Scientist: The starting design is a nanobody against the broad specificity phosphatase PhoE from Williamsia sterculiae.

Target sequence: MALTLVVVGPTVGDMRVISAARTGPNPALRFGAVHDGIDQRGRADCSRLRASWTPDGHAGRVLCGPETSVVQTAAELGFAAETVPGLRTLDLGDWSDRRPDELEPAVLGSWFADPDATPHRGESVRDFVERLQGLSLPAEVATIVVAKPVAQALRLLADGGDPTGFFAVEVQPLQVLTLDVTS

Starting nanobody: QVQLQESGGGSVQAGGSLTLSCAASGYTTNSLFRGWFRQAPGKENEGVAAIFGGEDITTYADSVKGRFTISRDNAKDTVYLRMNSLKPEDTAIYYCASLGLSPTGRKSRYYWGQGTQVTVSS

Modelled complex:
Amino acid sequence: MALTLVVVGPTVGDMRVISAARTGPNPALRFGAVHDGIDQRGRADCSRLRASWTPDGHAGRVLCGPETSVVQTAAELGFAAETVPGLRTLDLGDWSDRRPDELEPAVLGSWFADPDATPHRGESVRDFVERLQGLSLPAEVATIVVAKPVAQALRLLADGGDPTGFFAVEVQPLQVLTLDVTS
Amino acid sequence: QVQLQESGGGSVQAGGSLTLSCAASGYTTNSLFRGWFRQAPGKENEGVAAIFGGEDITTYADSVKGRFTISRDNAKDTVYLRMNSLKPEDTAIYYCASLGLSPTGRKSRYYWGQGTQVTVSS
Repeated sequence: MALTLVVVGPTVGDMRVISAARTGPNPALRFGAVHDGIDQRGRADCSRLRASWTPDGHAGRVLCGPETSVVQTAAELGFAAETVPGLRTLDLGDWSDRRPDELEPAVLGSWFADPDATPHRGESVRDFVERLQGLSLPAEVATIVVAKPVAQALRLLADGGDPTGFFAVEVQPLQVLTLDVTS
Repeated sequence: QVQLQESGGGSVQAGGSLTLSCAASGYTTNSLFRGWFRQAPGKENEGVAAIFGGEDITTYADSVKGRFTISRDNAKDTVYLRMNSLKPEDTAIYYCASLGLSPTGRKSRYYWGQGTQVTVSS
């Protein structure tokens, strides 16, 4: 199944998706970590990744999500990226400033098991995946820089998965994915 | 294709200890949610403990905090629930649940074990 972001040009090709750099040693300890700035190791990782590219690599238009770690990642990689609200991460509502260990096991389990659950009064996993699936990006965009959950959803969609598979998709900080938008 | 096998249930006196195990076959990732749930006669299913993420973040129901410990051994694809200071109200069928990958790696599904009985006598 192809990544179904709406392609506005007559020709489609591979799109490079780069997840945000590290924001701390244990970003999973707090739900809102993606909104933090990237840490010193995250910046060093960006420099190392950037140094591995050819001098003219990454020609083309670059878009990014609006989160602090995402915008900083794009800048550290040397992109003049445009922010796109539709590339924003999963809206976790009331959980945005909480730690997962503050929640009951059953509440977390239901959230992981049911892509329609909104225990946080935010965006369900299903709505999140469908928002990204329906996003219209210009055909000349070659690279996007996004939060980890966005990269997970895009990889899921490119692999033909459905929202029930979202949490099983693994994406590391500053991972570079090449996704086929036509297949 | 993921199968879960619980073991370690049984009968103990109040104040005793048991350790439950949940071995998975076909499971391929260490980051997925794994949890223990229980159902006592006439009661609804309740969450007991969960472990998730690459850093093994844990969470517990208030009724078991300080007495139960969830852990996992990724080399064996096994999750454990160590239960200390057991009380009669801990009597229930305990089920493990795990998020697992399909054989093709394209989809995830929640899988449940068949359950193991824990009985705590006063």

How does it sit?

Colleague: All structures and outcomes here are computed predictions, with no experimental confirmation. Numbering is sequential along each chain, not by an antibody scheme.

The binder's Phe33 in CDR1 and Phe52 in CDR2 cover a hydrophobic patch around the target's Leu108 and Phe112, while its Leu32 meets target Phe167 and Ala168. Binder Ser31 hydrogen-bonds to target Glu170, and binder Thr59 to the backbone of target Leu103. In the framework, Phe37 touches target Ala106, and Asp62 lies near the like-charged target Glu104.

Scientist: The first trial changes leucine 99 to phenylalanine and tyrosine 110 to leucine, both in CDR3. What happens?

Colleague: Leu99 has no consistent contact, and Tyr110 rests on target Ala113. The pair ranks about level with the start, which remains the current lead. Phe99 reaches target Phe112, Ala113 and Phe167, and Leu110 keeps Ala113, so added hydrophobic contact does not guarantee a gain.

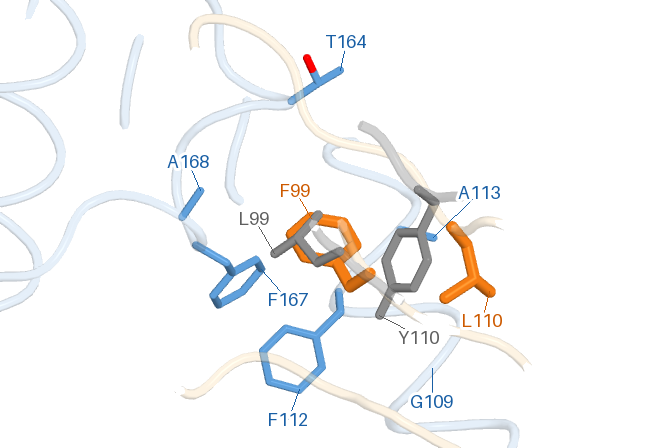
Leucine 99 to phenylalanine and tyrosine 110 to leucine near target Phe112, Ala113 and Phe167, with old side chains gray, new ones orange and target residues blue. Each close-up shows one of several predicted models, with close polar atoms joined by dashes; a bond that most other predictions lack is treated as absent in the text.

Scientist: What about isoleucine 57 to arginine, in CDR2?

Colleague: Ile57 touches target Ala28. The predicted effect is neutral, and the edit is dropped. Arg57 lies against target Pro100 instead, while binder Thr59 loses target Leu108. The new charge finds no salt bridge, so this looks like an even trade.

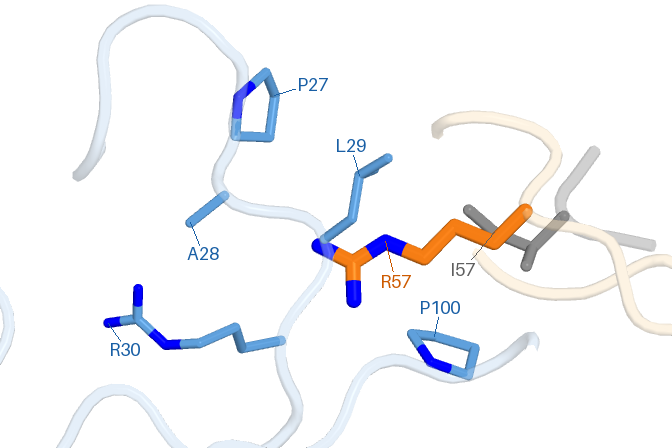
Isoleucine 57 to arginine, with target Ala28, Leu29 and Pro100.

Scientist: And glycine 105 to arginine in CDR3, together with tyrosine 110 to leucine?

Colleague: Gly105 has no lasting contact, and Tyr110 sits on target Ala113. This design ranks better and becomes the current lead. Arg105 only grazes target Asp162 and Thr164, Leu110 moves to target Gly109, and binder Leu32 loses target Ala168. These contacts don't clearly explain the gain, and neither edit can take the credit alone.

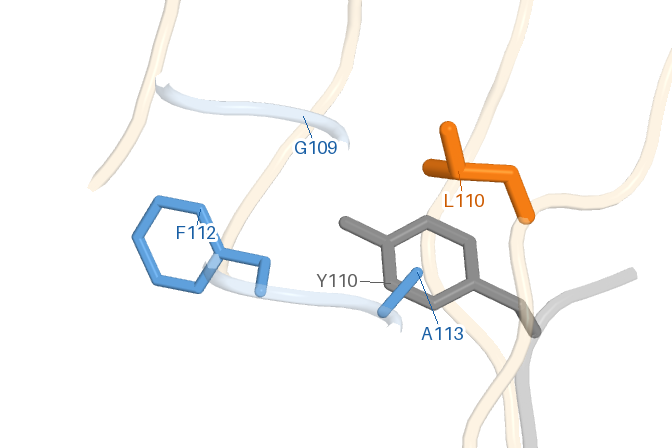
Tyrosine 110 to leucine, with target Gly109, Phe112 and Ala113.

Scientist: Suppose we change phenylalanine 33 to threonine and alanine 50 to tryptophan.

Colleague: Phe33 covers target Leu108, Gly109 and Phe112, and Ala50 in CDR2 touches target Pro105. The pair is predicted to diminish binding greatly and is discarded. No reliable placement of the binder emerges. Threonine may leave the hydrophobic patch uncovered, or tryptophan may crowd the helix, but the trial cannot separate the two.

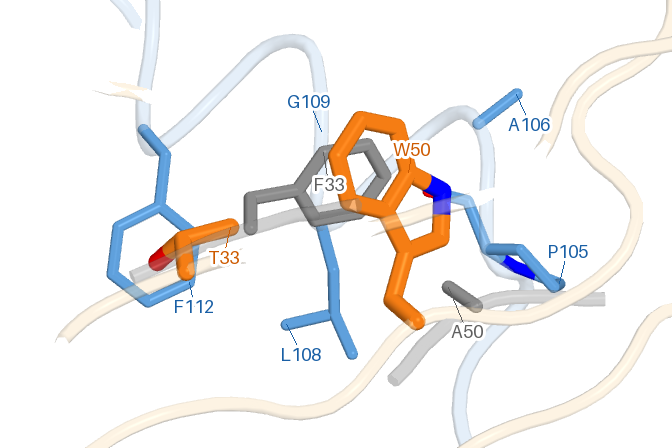
Phenylalanine 33 to threonine and alanine 50 to tryptophan, with target Pro105, Leu108, Gly109 and Phe112.

Scientist: How does phenylalanine 52 to aspartate fare?

Colleague: Phe52 nestles against target Pro100, Leu108 and Phe112. The edit ranks far worse, so Phe52 stays. The binder's position becomes too uncertain to read contacts from. Aspartate probably fails to fill the space, and burying its charge among nonpolar groups would be costly.

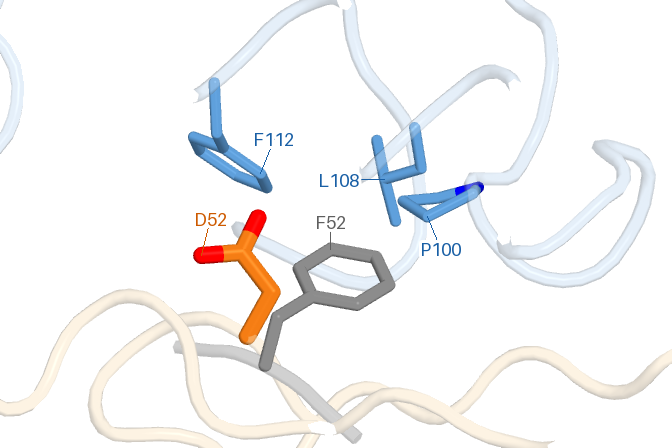
Phenylalanine 52 to aspartate, with target Pro100, Leu108 and Phe112.

Scientist: What does arginine 105 to methionine do?

Colleague: Arg105 brushes target Asp162 and Thr164. The ranking hardly moves, and the current lead stands. Met105 makes no persistent contact, which suggests that the positive charge contributes little in this design.

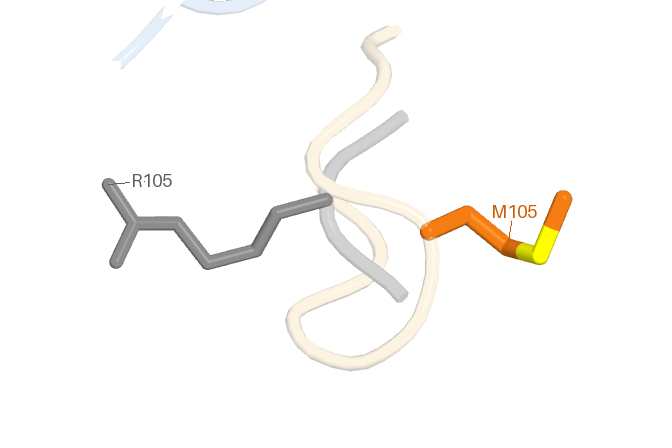
Arginine 105 to methionine, with the old binder laid onto the new pose and no target residue close enough to draw.

Scientist: And arginine 105 to asparagine?

Colleague: That replaces the same light touch on target Asp162 and Thr164. The predicted effect is again neutral, so arginine stays. Asn105 has no regular partner either. The position seems to tolerate charged, nonpolar and small polar side chains alike.

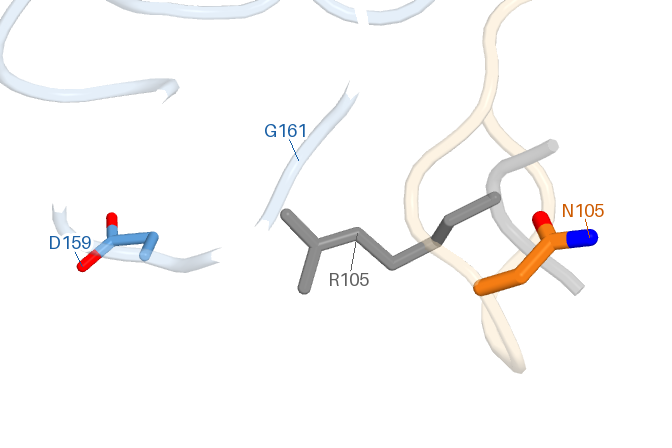
Arginine 105 to asparagine, with target Asp159 and Gly161.

Scientist: What comes of threonine 58 to isoleucine, in CDR2?

Colleague: Thr58 skims target Asp101. The predicted effect is negative, and the edit is left behind. Ile58 skims the same residue, so the contacts don't account for the loss.

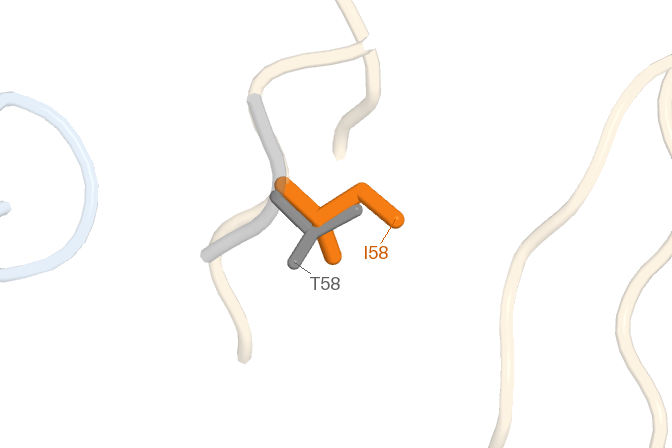
Threonine 58 to isoleucine, with no target residue close enough to draw.

Scientist: Take leucine 32 to isoleucine, in CDR1.

Colleague: In the current lead, Leu32 leans on target Phe167. The variant ranks about the same and is not kept. Ile32 touches both target Phe112 and Phe167. The two side chains have the same size and similar hydrophobicity, and apparently either suits these rings.

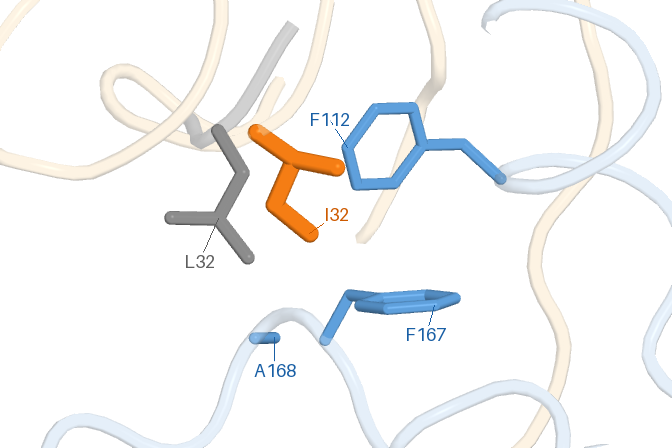
Leucine 32 to isoleucine, with target Phe112, Phe167 and Ala168.

Scientist: What if phenylalanine 33 to tryptophan comes with isoleucine 57 to tyrosine?

Colleague: Phe33 lies over target Leu108, Gly109 and Phe112, and Ile57 now touches target Ala28 and Pro100. Together the edits rank far worse, and both are dropped. Trp33 keeps the same partners, and Tyr57 shifts to target Leu29, also hydrogen-bonding to its backbone. Binder Arg106 loses a backbone hydrogen bond to target Thr164. The larger rings may nudge the binder out of place, though neither can be singled out.

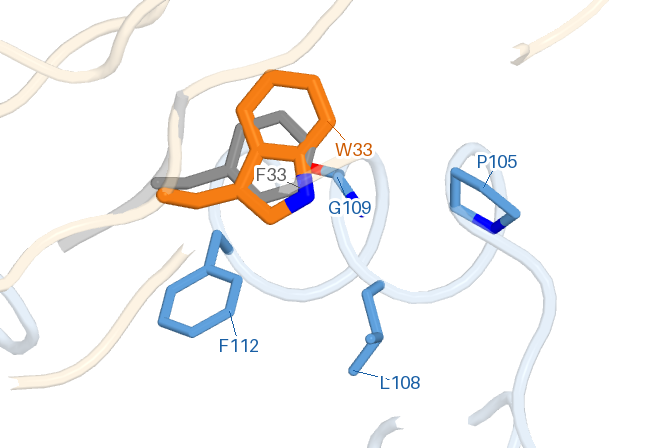
Phenylalanine 33 to tryptophan, with target Pro105, Leu108, Gly109 and Phe112.

Scientist: How about alanine 50 to leucine?

Colleague: Ala50 touches only target Pro105. This edit is predicted to boost binding and joins the current lead. Leu50 keeps Pro105 and extends to target Leu108. Binder Phe33 and Thr59 give up Leu108, and Thr59 loses a hydrogen bond to the backbone of target Asp101. Leucine probably fills a nonpolar gap well enough to outweigh those losses.

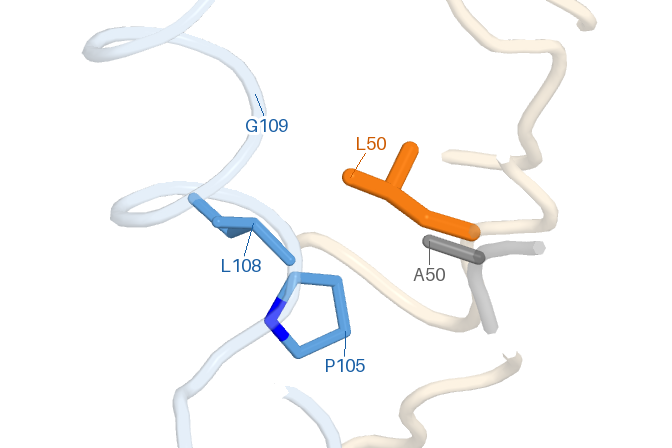
Alanine 50 to leucine, with target Pro105, Leu108 and Gly109.

Scientist: And glycine 54 to arginine, also in CDR2?

Colleague: Gly54 has no stable contact with the target. The predicted effect is positive, and the edit is carried forward. Arg54 forms a salt bridge with target Glu170. Its long, positively charged side chain reaches an acid that glycine cannot, which likely explains the gain.

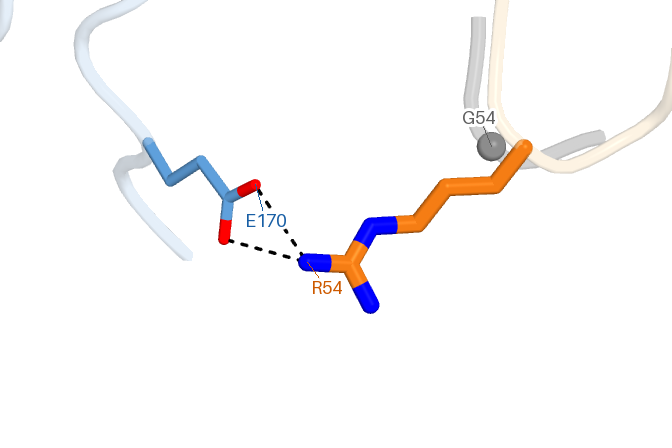
Glycine 54 to arginine, with target Glu170.

Scientist: In CDR3, what about leucine 101 to tyrosine with leucine 110 to tryptophan?

Colleague: Leu101 rests on target Ala168, while Leu110 by now has no consistent contact. The pair ranks worse, so both leucines stay. Tyr101 touches target Gly165 and Ala168, and Trp110 touches target Gly109 and Ala113. Contacts grow, so they don't explain the drop. Bulky rings may fit poorly against such small helix residues, but either edit could be responsible.

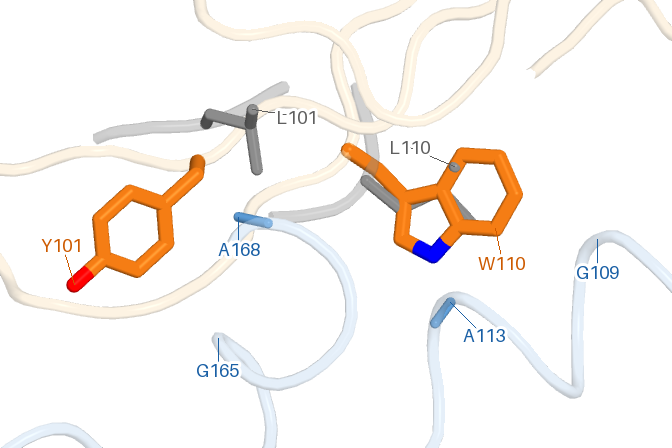
Leucine 101 to tyrosine and leucine 110 to tryptophan, with target Gly109, Ala113, Gly165 and Ala168.

Scientist: What follows from arginine 54 to tyrosine?

Colleague: Arg54 holds the salt bridge to target Glu170. The edit is predicted to diminish binding, and arginine is retained. Tyr54 lies against Glu170 and hydrogen-bonds to it, while binder Ile57 loses target Leu29. With glycine and tyrosine both ranking below arginine, the charge pairing seems to be what matters.

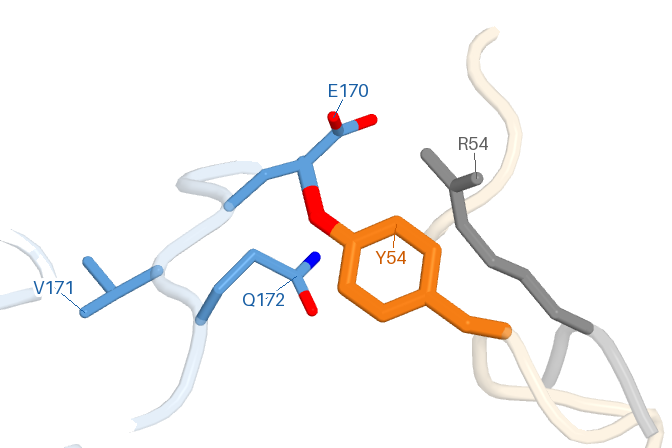
Arginine 54 to tyrosine, with target Glu170, Val171 and Gln172.

Scientist: And phenylalanine 52 to methionine?

Colleague: Phe52 still spans target Pro100, Leu108 and Phe112. Methionine ranks worse and is not adopted. It keeps Leu108 and Phe112 but loses Pro100, which binder Ile57 picks up. Being nonpolar, it is less disruptive than aspartate, but a flexible chain probably fills this site less well than a flat ring.

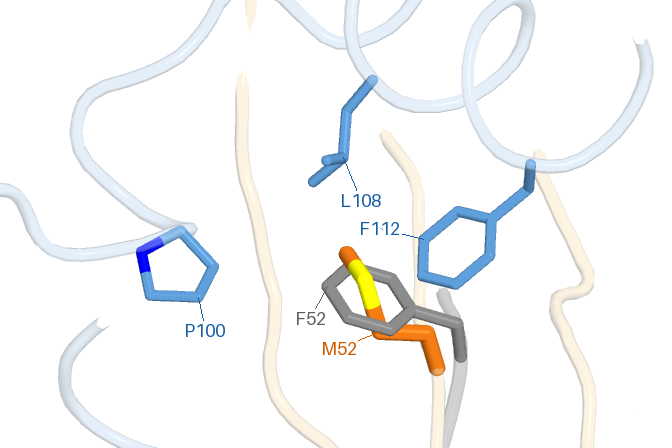
Phenylalanine 52 to methionine, with target Pro100, Leu108 and Phe112.

Scientist: Which design comes out best overall?

Colleague: The one combining alanine 50 to leucine, glycine 54 to arginine, glycine 105 to arginine and tyrosine 110 to leucine. It ranks far better than the start, and its interface is predicted with confidence.

Final nanobody: QVQLQESGGGSVQAGGSLTLSCAASGYTTNSLFRGWFRQAPGKENEGVALIFGREDITTYADSVKGRFTISRDNAKDTVYLRMNSLKPEDTAIYYCASLGLSPTRRKSRLYWGQGTQVTVSS

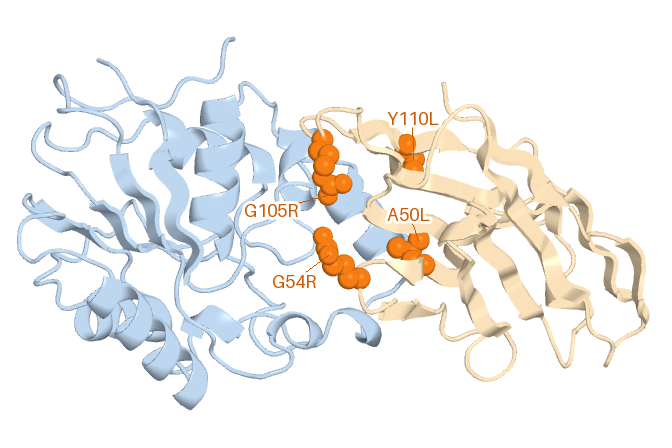
The whole final complex, with the target pale blue, the binder pale orange and side chains that differ from the start as orange spheres.

Scientist: So what does this target want from a binder?

Colleague: The predictions favor close nonpolar cover of the target's Pro100, Pro105, Leu108 and Phe112. On the binder, that means phenylalanine at 52 and leucine at 50, along with Phe33, whose role is less certain because it only changes alongside other edits. Leucine or isoleucine at 32 suits target Phe167, and Leu99 and Leu101 extend the cover to target Ala113 and Ala168.

Beside that patch, they favor arginine at binder position 54, paired with target Glu170. In the final design, binder Arg105 also pairs with Glu170, although its charge seems dispensable earlier. Binder Thr59, Arg106 and Ser108 add hydrogen bonds to the target backbone at Leu103, Asp159 and Thr164, respectively.

The predictions argue against aspartate or methionine at binder position 52, tyrosine at 54 and isoleucine at 58. They also discourage extra bulk for its own sake: every pair of edits that introduces tryptophan ranks lower, even when it adds contacts.